The target is demethylrebeccamycin-D-glucose O-methyltransferase, from Actinomycetes.

Target sequence: MRPEGPGACGYDRTVIQSAELAGVFDELADSYDHAHHEEIARALIDRVAPGADDAVADVACGAGAVALQLARARPASAQPVLAVDLSPGMVAVGRARAAGTASARAIDWRVGDAVPLPVPDHSLDVVFCASSLHFLGARALADWRRALRPGGRVGFSLPLATHFRPSPRFAELLAGDVPLPADAREASDWTEARGFTGATSRVLALGTRRVVLVSATRPDGG

Starting minibinder, 65 residues: MTVVEKLKKMIREVEKEVLKLSKEPVVLFLARELKERYKEAASMEELKKVLELFERVLEYVEKNR

Predicted starting complex, target first:
Amino acid sequence: MRPEGPGACGYDRTVIQSAELAGVFDELADSYDHAHHEEIARALIDRVAPGADDAVADVACGAGAVALQLARARPASAQPVLAVDLSPGMVAVGRARAAGTASARAIDWRVGDAVPLPVPDHSLDVVFCASSLHFLGARALADWRRALRPGGRVGFSLPLATHFRPSPRFAELLAGDVPLPADAREASDWTEARGFTGATSRVLALGTRRVVLVSATRPDGG
Amino acid sequence: MTVVEKLKKMIREVEKEVLKLSKEPVVLFLARELKERYKEAASMEELKKVLELFERVLEYVEKNR
Repeated sequence: MRPEGPGACGYDRTVIQSAELAGVFDELADSYDHAHHEEIARALIDRVAPGADDAVADVACGAGAVALQLARARPASAQPVLAVDLSPGMVAVGRARAAGTASARAIDWRVGDAVPLPVPDHSLDVVFCASSLHFLGARALADWRRALRPGGRVGFSLPLATHFRPSPRFAELLAGDVPLPADAREASDWTEARGFTGATSRVLALGTRRVVLVSATRPDGG
Repeated sequence: MTVVEKLKKMIREVEKEVLKLSKEPVVLFLARELKERYKEAASMEELKKVLELFERVLEYVEKNR
């Protein structure tokens, strides 16, 4: 409970009686989950290192951590990043973050299905999917193979199985056909089993969280 | 319905249950603060945290009925 009115000083002892809730107060003040999402985005972009002329999509972009960071890092001549999310609210947050900056013209925000991507076959060079593949399902990778040119690349993250403990309600949102990897090797192997080549992966530690970052290549043919 | 919209619905459902079961001032304060974070959330991770915290408030309320 917050102190009230003039002369309020110190902590209300009635609030202290709720020790179970003290942790909720502490976590409300903690913003490290937001910083983690930004760090995942940075690490994926660094891993794939798209070129200035690459056609890039940010799949299930949320509020655009990947798209915004990429837009800020690319020259003005770069193609706009396609940023797709089904949530109008998430896209609205991303648009507001870009507003009044050079990024406003460097991102093509789309509210719509992220699977399939609203692009022609073989039209993209890079697909990013931060923290969302385990909700989208394995069909996302098939769509990325469709949308990517031969030699195009994917960069995505998945929670590390040993450090991902969702509540039962949250677990209902998981796709069920995307196994969460126990280590980087498992993530690479699964990605290659889904028709990509040259998969490499590493574990990124984010406080108590761990995610696996994966990059891989769409093969010629197929 | 999108995964984001499903998650938002779960948060609203837990919020409703918390507010149905308790009028304790500390609970009302936390529910209001969590609602503001829900409105401002910019990622699945932020929404996940809001759900998790509302669930902890719900557990408290259910235990102390």

All structures and effects described here come from computation, and none was measured in an experiment.

## Trial 1: Leucine at position 4

What does V4L do to the starting design, our first reference? The swap is predicted to impair binding. Val4, in the binder's first helix, rests against the target's Ser87 and Met90. With leucine, the complex cannot be modelled reliably, so crowding by the longer side chain is only a possible explanation.

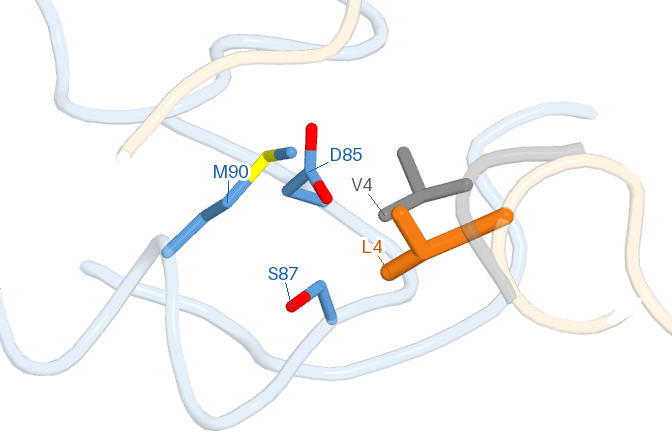
V4L near the target's Asp85, Ser87 and Met90, with the old side chain in gray, the new one in orange and target residues in blue. These views use one predicted model apiece and draw its polar contacts as dashes; the description keeps to bonds found in a majority of the models.

## Trial 2: Proline at position 56

How does the third helix take R56P? Binding is predicted to be impaired. The binder's Arg56 lies against the target's Val24 and forms a salt bridge with its Glu27, while the variant has no dependable placement. Proline removes the charge and a backbone hydrogen bond donor, which probably disturbs the helix.

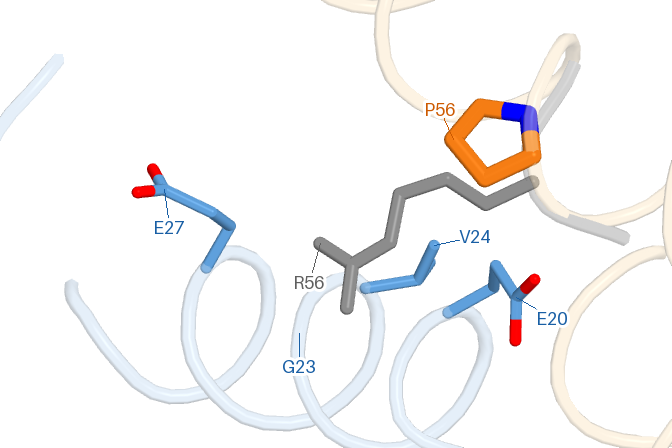
R56P beside the target's Gly23, Val24 and Glu27.

## Trial 3: Glutamine at position 48

What if K48Q removes a charge from the third helix? This is predicted to improve binding greatly, and the variant becomes the reference. The binder's Lys48 touches the target's Phe164 and Phe170, whereas glutamine keeps only Phe170. A neutral amide is plausibly cheaper to shield from water beside these rings. Elsewhere, the binder's Arg37 gains a hydrogen bond to the target's Ser31 and contact with its Tyr32, and the binder's Glu45 settles against the target's Ser131.

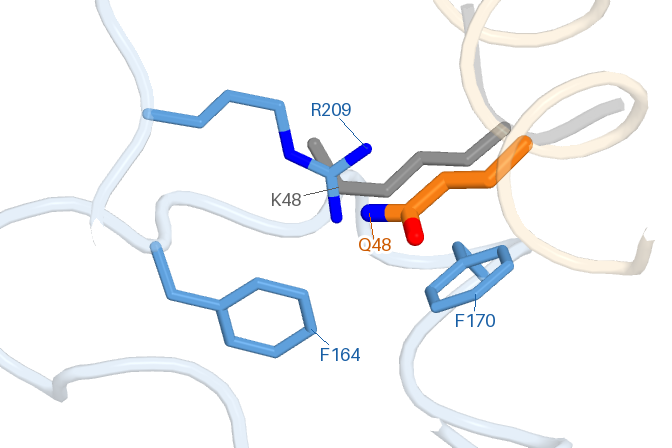
K48Q with the target's Phe164, Phe170 and Arg209.

## Trial 4: Aspartate at position 45

Does shortening an acid with E45D matter? Predicted binding is essentially unchanged, so the reference stays. Near the start of the binder's third helix, Glu45 hydrogen bonds to the target's Ser131 and leans on its Arg209. Aspartate keeps that bond and trades the packing for a salt bridge with Arg209, apparently an even exchange.

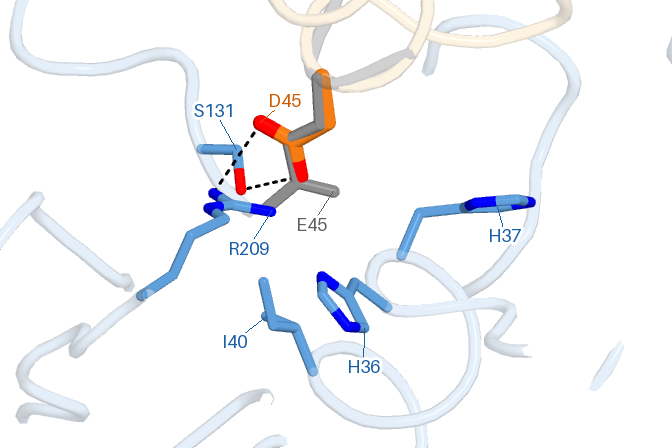
E45D near the target's His37, Ser131 and Arg209.

## Trial 5: Proline at position 45

And E45P at the same spot? It too is predicted to leave binding about the same, and is not kept. Proline still touches the target's Ser131 but gives up the hydrogen bond and the Arg209 contact, suggesting that neither is essential. Helices generally accept proline in their first turn, which may explain the contrast with position 56.

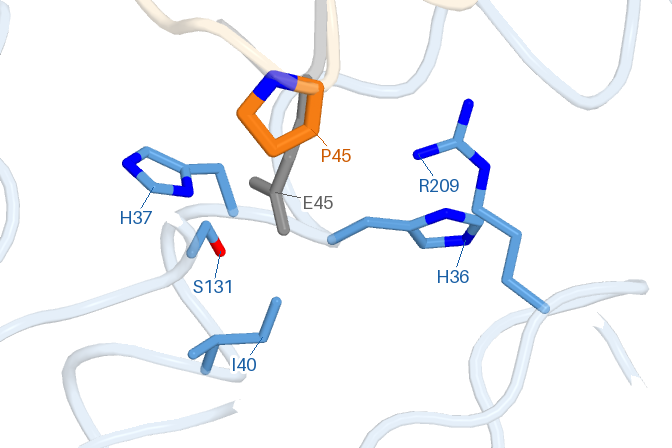
E45P near the target's His37, Ser131 and Arg209.

## Trial 6: Histidine at position 55

What comes of E55H, farther along that helix? A large impairment of binding is predicted. The binder's Glu55 makes a hydrogen bond to the target's Ser167 and a salt bridge to its Arg169. No trustworthy bound structure emerges for the variant, but histidine, shorter and mostly neutral, is unlikely to replace both interactions.

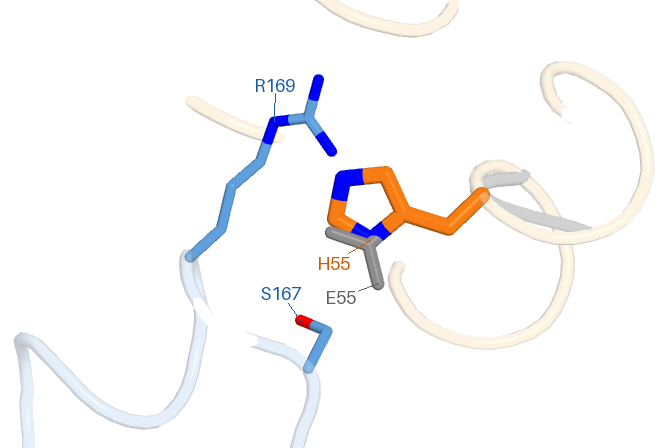
E55H laid onto the reference's pose, with the target's Ser167 and Arg169.

## Trial 7: Tryptophan at position 57

How does the added bulk of V57W fare? It is predicted to impair binding. Val57, in the binder's third helix, sits against the target's Val24, while tryptophan merely grazes the target's Leu21. The binder's Leu30 also loses Val24, and its Val26 loses a backbone hydrogen bond to the target's Tyr11. The large ring seems to unsettle a closely fitted hydrophobic patch.

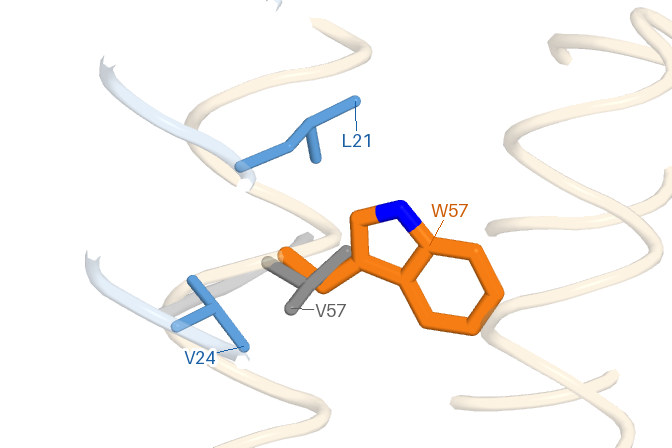
V57W beside the target's Leu21 and Val24.

## Trial 8: Lysine at position 32

Does the choice of positive side chain matter in R32K? Predicted binding hardly moves, and the reference stands. Arg32, in the binder's second helix, only brushes the target's Pro3, and lysine finds no lasting partner. There is probably little to lose at this fringe position.

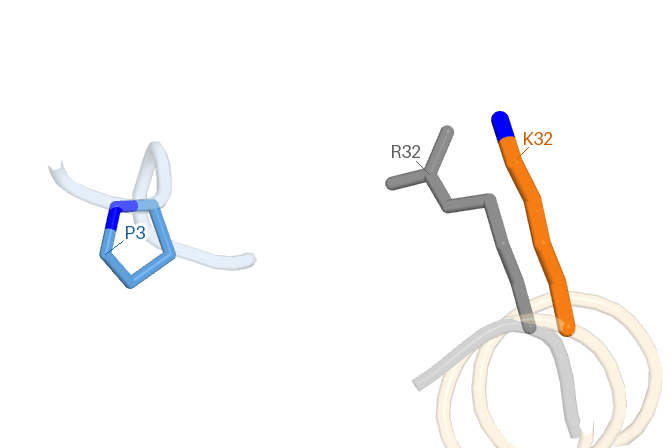
R32K near the target's Pro3.

## Trial 9: Aspartate at position 48

What happens when Q48D introduces a negative charge? The swap is predicted to impair binding severely. The binder's Gln48 lies against the target's Phe170, and the aspartate variant cannot be placed with any certainty. Since glutamine outperforms both lysine and aspartate, this aromatic surface may prefer a neutral neighbor, though aspartate's short reach and weak helix preference could also contribute.

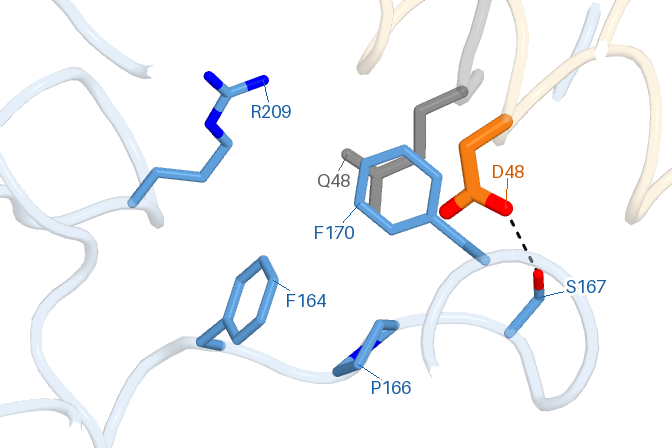
Q48D among the target's Phe164, Pro166, Ser167 and Phe170.

## Trial 10: Arginine at position 6

What does K6R bring to the first helix? No real change in binding is predicted, so lysine stays. Both side chains contact the target's Leu173, and arginine adds a hydrogen bond to the backbone of its Glu172. Competition from water, or the loss of the bond between binder Val26 and target Tyr11, may cancel that gain.

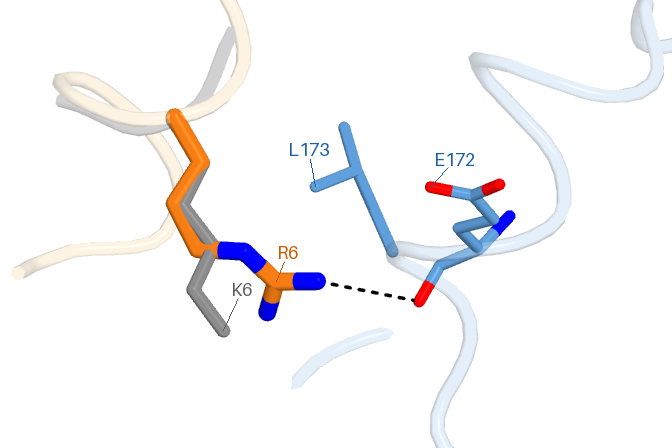
K6R with the target's Glu172 and Leu173.

## Trial 11: Tryptophan at position 29

Does a larger ring, through F29W, make a difference? Predicted binding stays level, and the swap is set aside. Phe29, in the binder's second helix, meets the target's Pro3, Cys9, Tyr11 and Phe25. Tryptophan retains only the two aromatic partners, which hints that they matter most.

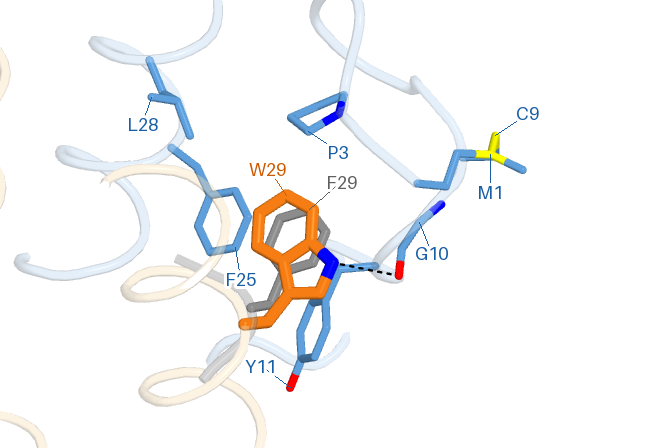
F29W among the target's Pro3, Cys9, Tyr11 and Phe25.

## Trial 12: Alanine at position 7

What follows from trimming a first-helix side chain with L7A? Binding is predicted to improve, and L7A joins K48Q in the reference. The binder's Leu7 contacts the target's Phe170 and Leu173, while alanine scarcely reaches Leu173. Meanwhile, the binder's Met44 gains the target's Phe170, and binder Leu34 gains target Leu28, although a few other contacts disappear. The smaller residue may give its neighbors room to settle.

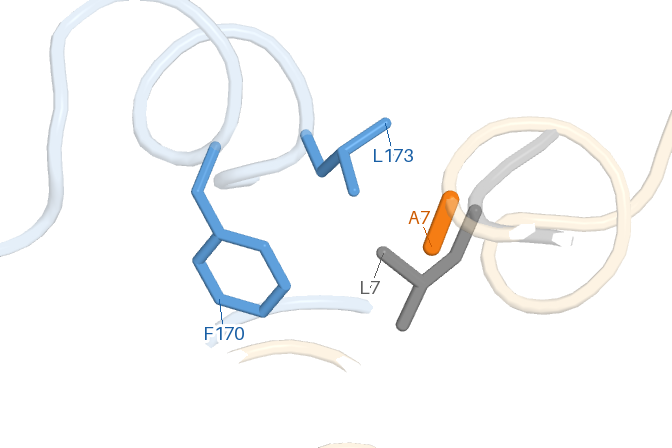
L7A beside the target's Phe170 and Leu173.

## Trial 13: Valine at position 38

How does the second helix respond to Y38V? The predicted effect on binding is negligible, and tyrosine is retained. Neither residue contacts the target consistently. The binder's Ser43 and Glu45 gain hydrogen bonds to the target's His37, without evident benefit.

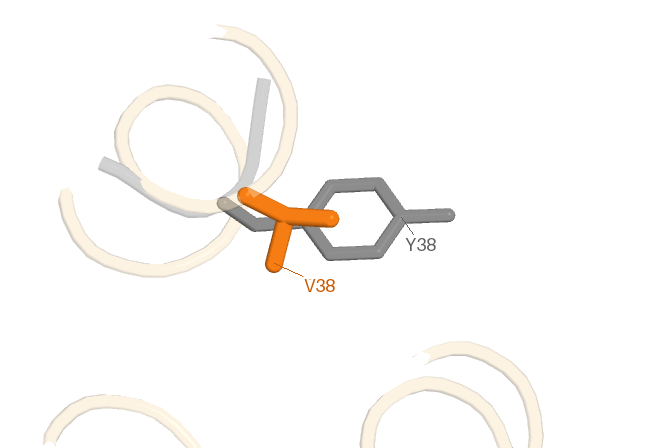
Y38V, with no target residue close enough to be drawn.

## Trial 14: Serine at position 2

Does removing one methyl group with T2S register? It is predicted to improve binding, so the reference now carries T2S+L7A+K48Q. In the binder's opening loop, threonine and serine both touch the target's Leu86. The binder's Glu52 picks up the target's Pro166 elsewhere, but the local contacts do not explain the gain.

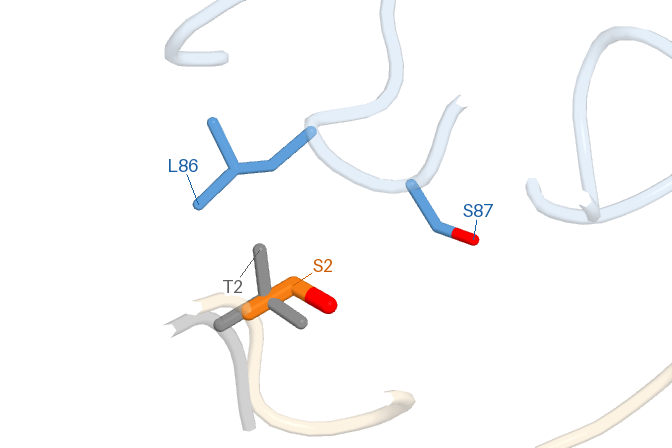
T2S near the target's Leu86 and Ser87.

## Trial 15: Glutamine at position 56

What about neutralizing an arginine with R56Q? Binding is predicted to hold steady, leaving the reference as it is. Here the binder's Arg56 contacts the target's Gly23 and Val24, without its earlier salt bridge, and glutamine keeps Val24. This suggests that proline's trouble in this position lies more with the backbone than with lost charge.

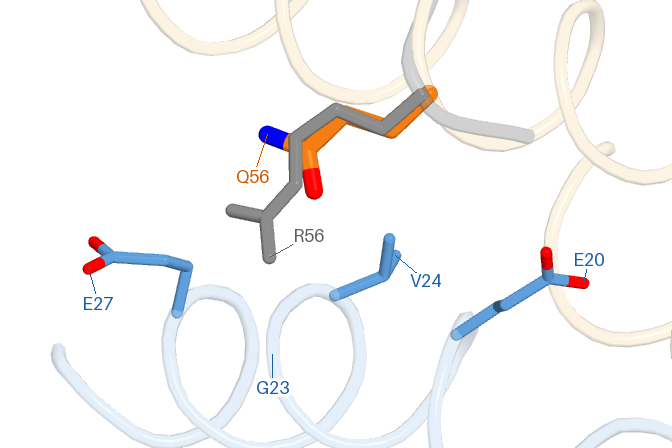
R56Q beside the target's Gly23, Val24 and Glu27.

## Trial 16: Threonine at position 44

What does M44T do at the start of the third helix? It is predicted to impair binding sharply. The binder's Met44 spans the target's Phe135 and Phe170, while threonine reaches only Phe135. The binder's Lys49 also loses a hydrogen bond to the backbone of the target's Glu27. A short, polar side chain seems a poor substitute for methionine's flexible, hydrophobic reach.

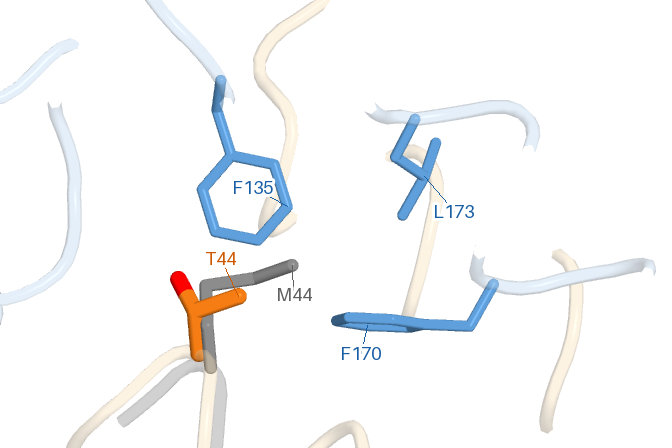
M44T with the target's Phe135, Phe170 and Leu173.

## What the target wants

The best design in the series is T2S+L7A+K48Q, with a confidently modelled interface and far better predicted binding than the start.

Final sequence: MSVVEKAKKMIREVEKEVLKLSKEPVVLFLARELKERYKEAASMEELQKVLELFERVLEYVEKNR

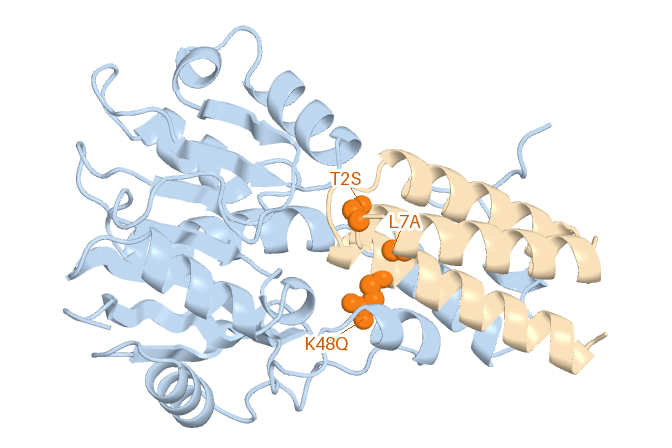
The final complex, with the target in pale blue, the binder in pale orange and the side chains changed by T2S+L7A+K48Q as orange spheres.

The predictions favor a binder that covers two hydrophobic patches. Around the target's Phe135, Phe170 and Leu173, they favor long, nonpolar Met44, neutral Gln48 and small Ala7 on the binder. At the target's Leu21, Val24 and Phe25, the modelled binder supplies Val26, Leu30, an aromatic ring at position 29 and compact Val57. Beyond these patches, the predictions favor an acidic binder residue, Glu55, facing the target's Ser167 and Arg169, and small ones, Ser2 and Val4, facing its Leu86, Ser87 and Met90.

They argue against lysine or aspartate at binder position 48, threonine at 44, histidine at 55, extra bulk at 4 or 57, and proline within the helix at 56. Binder positions 6, 32, 38 and 45 appear tolerant of the swaps tried.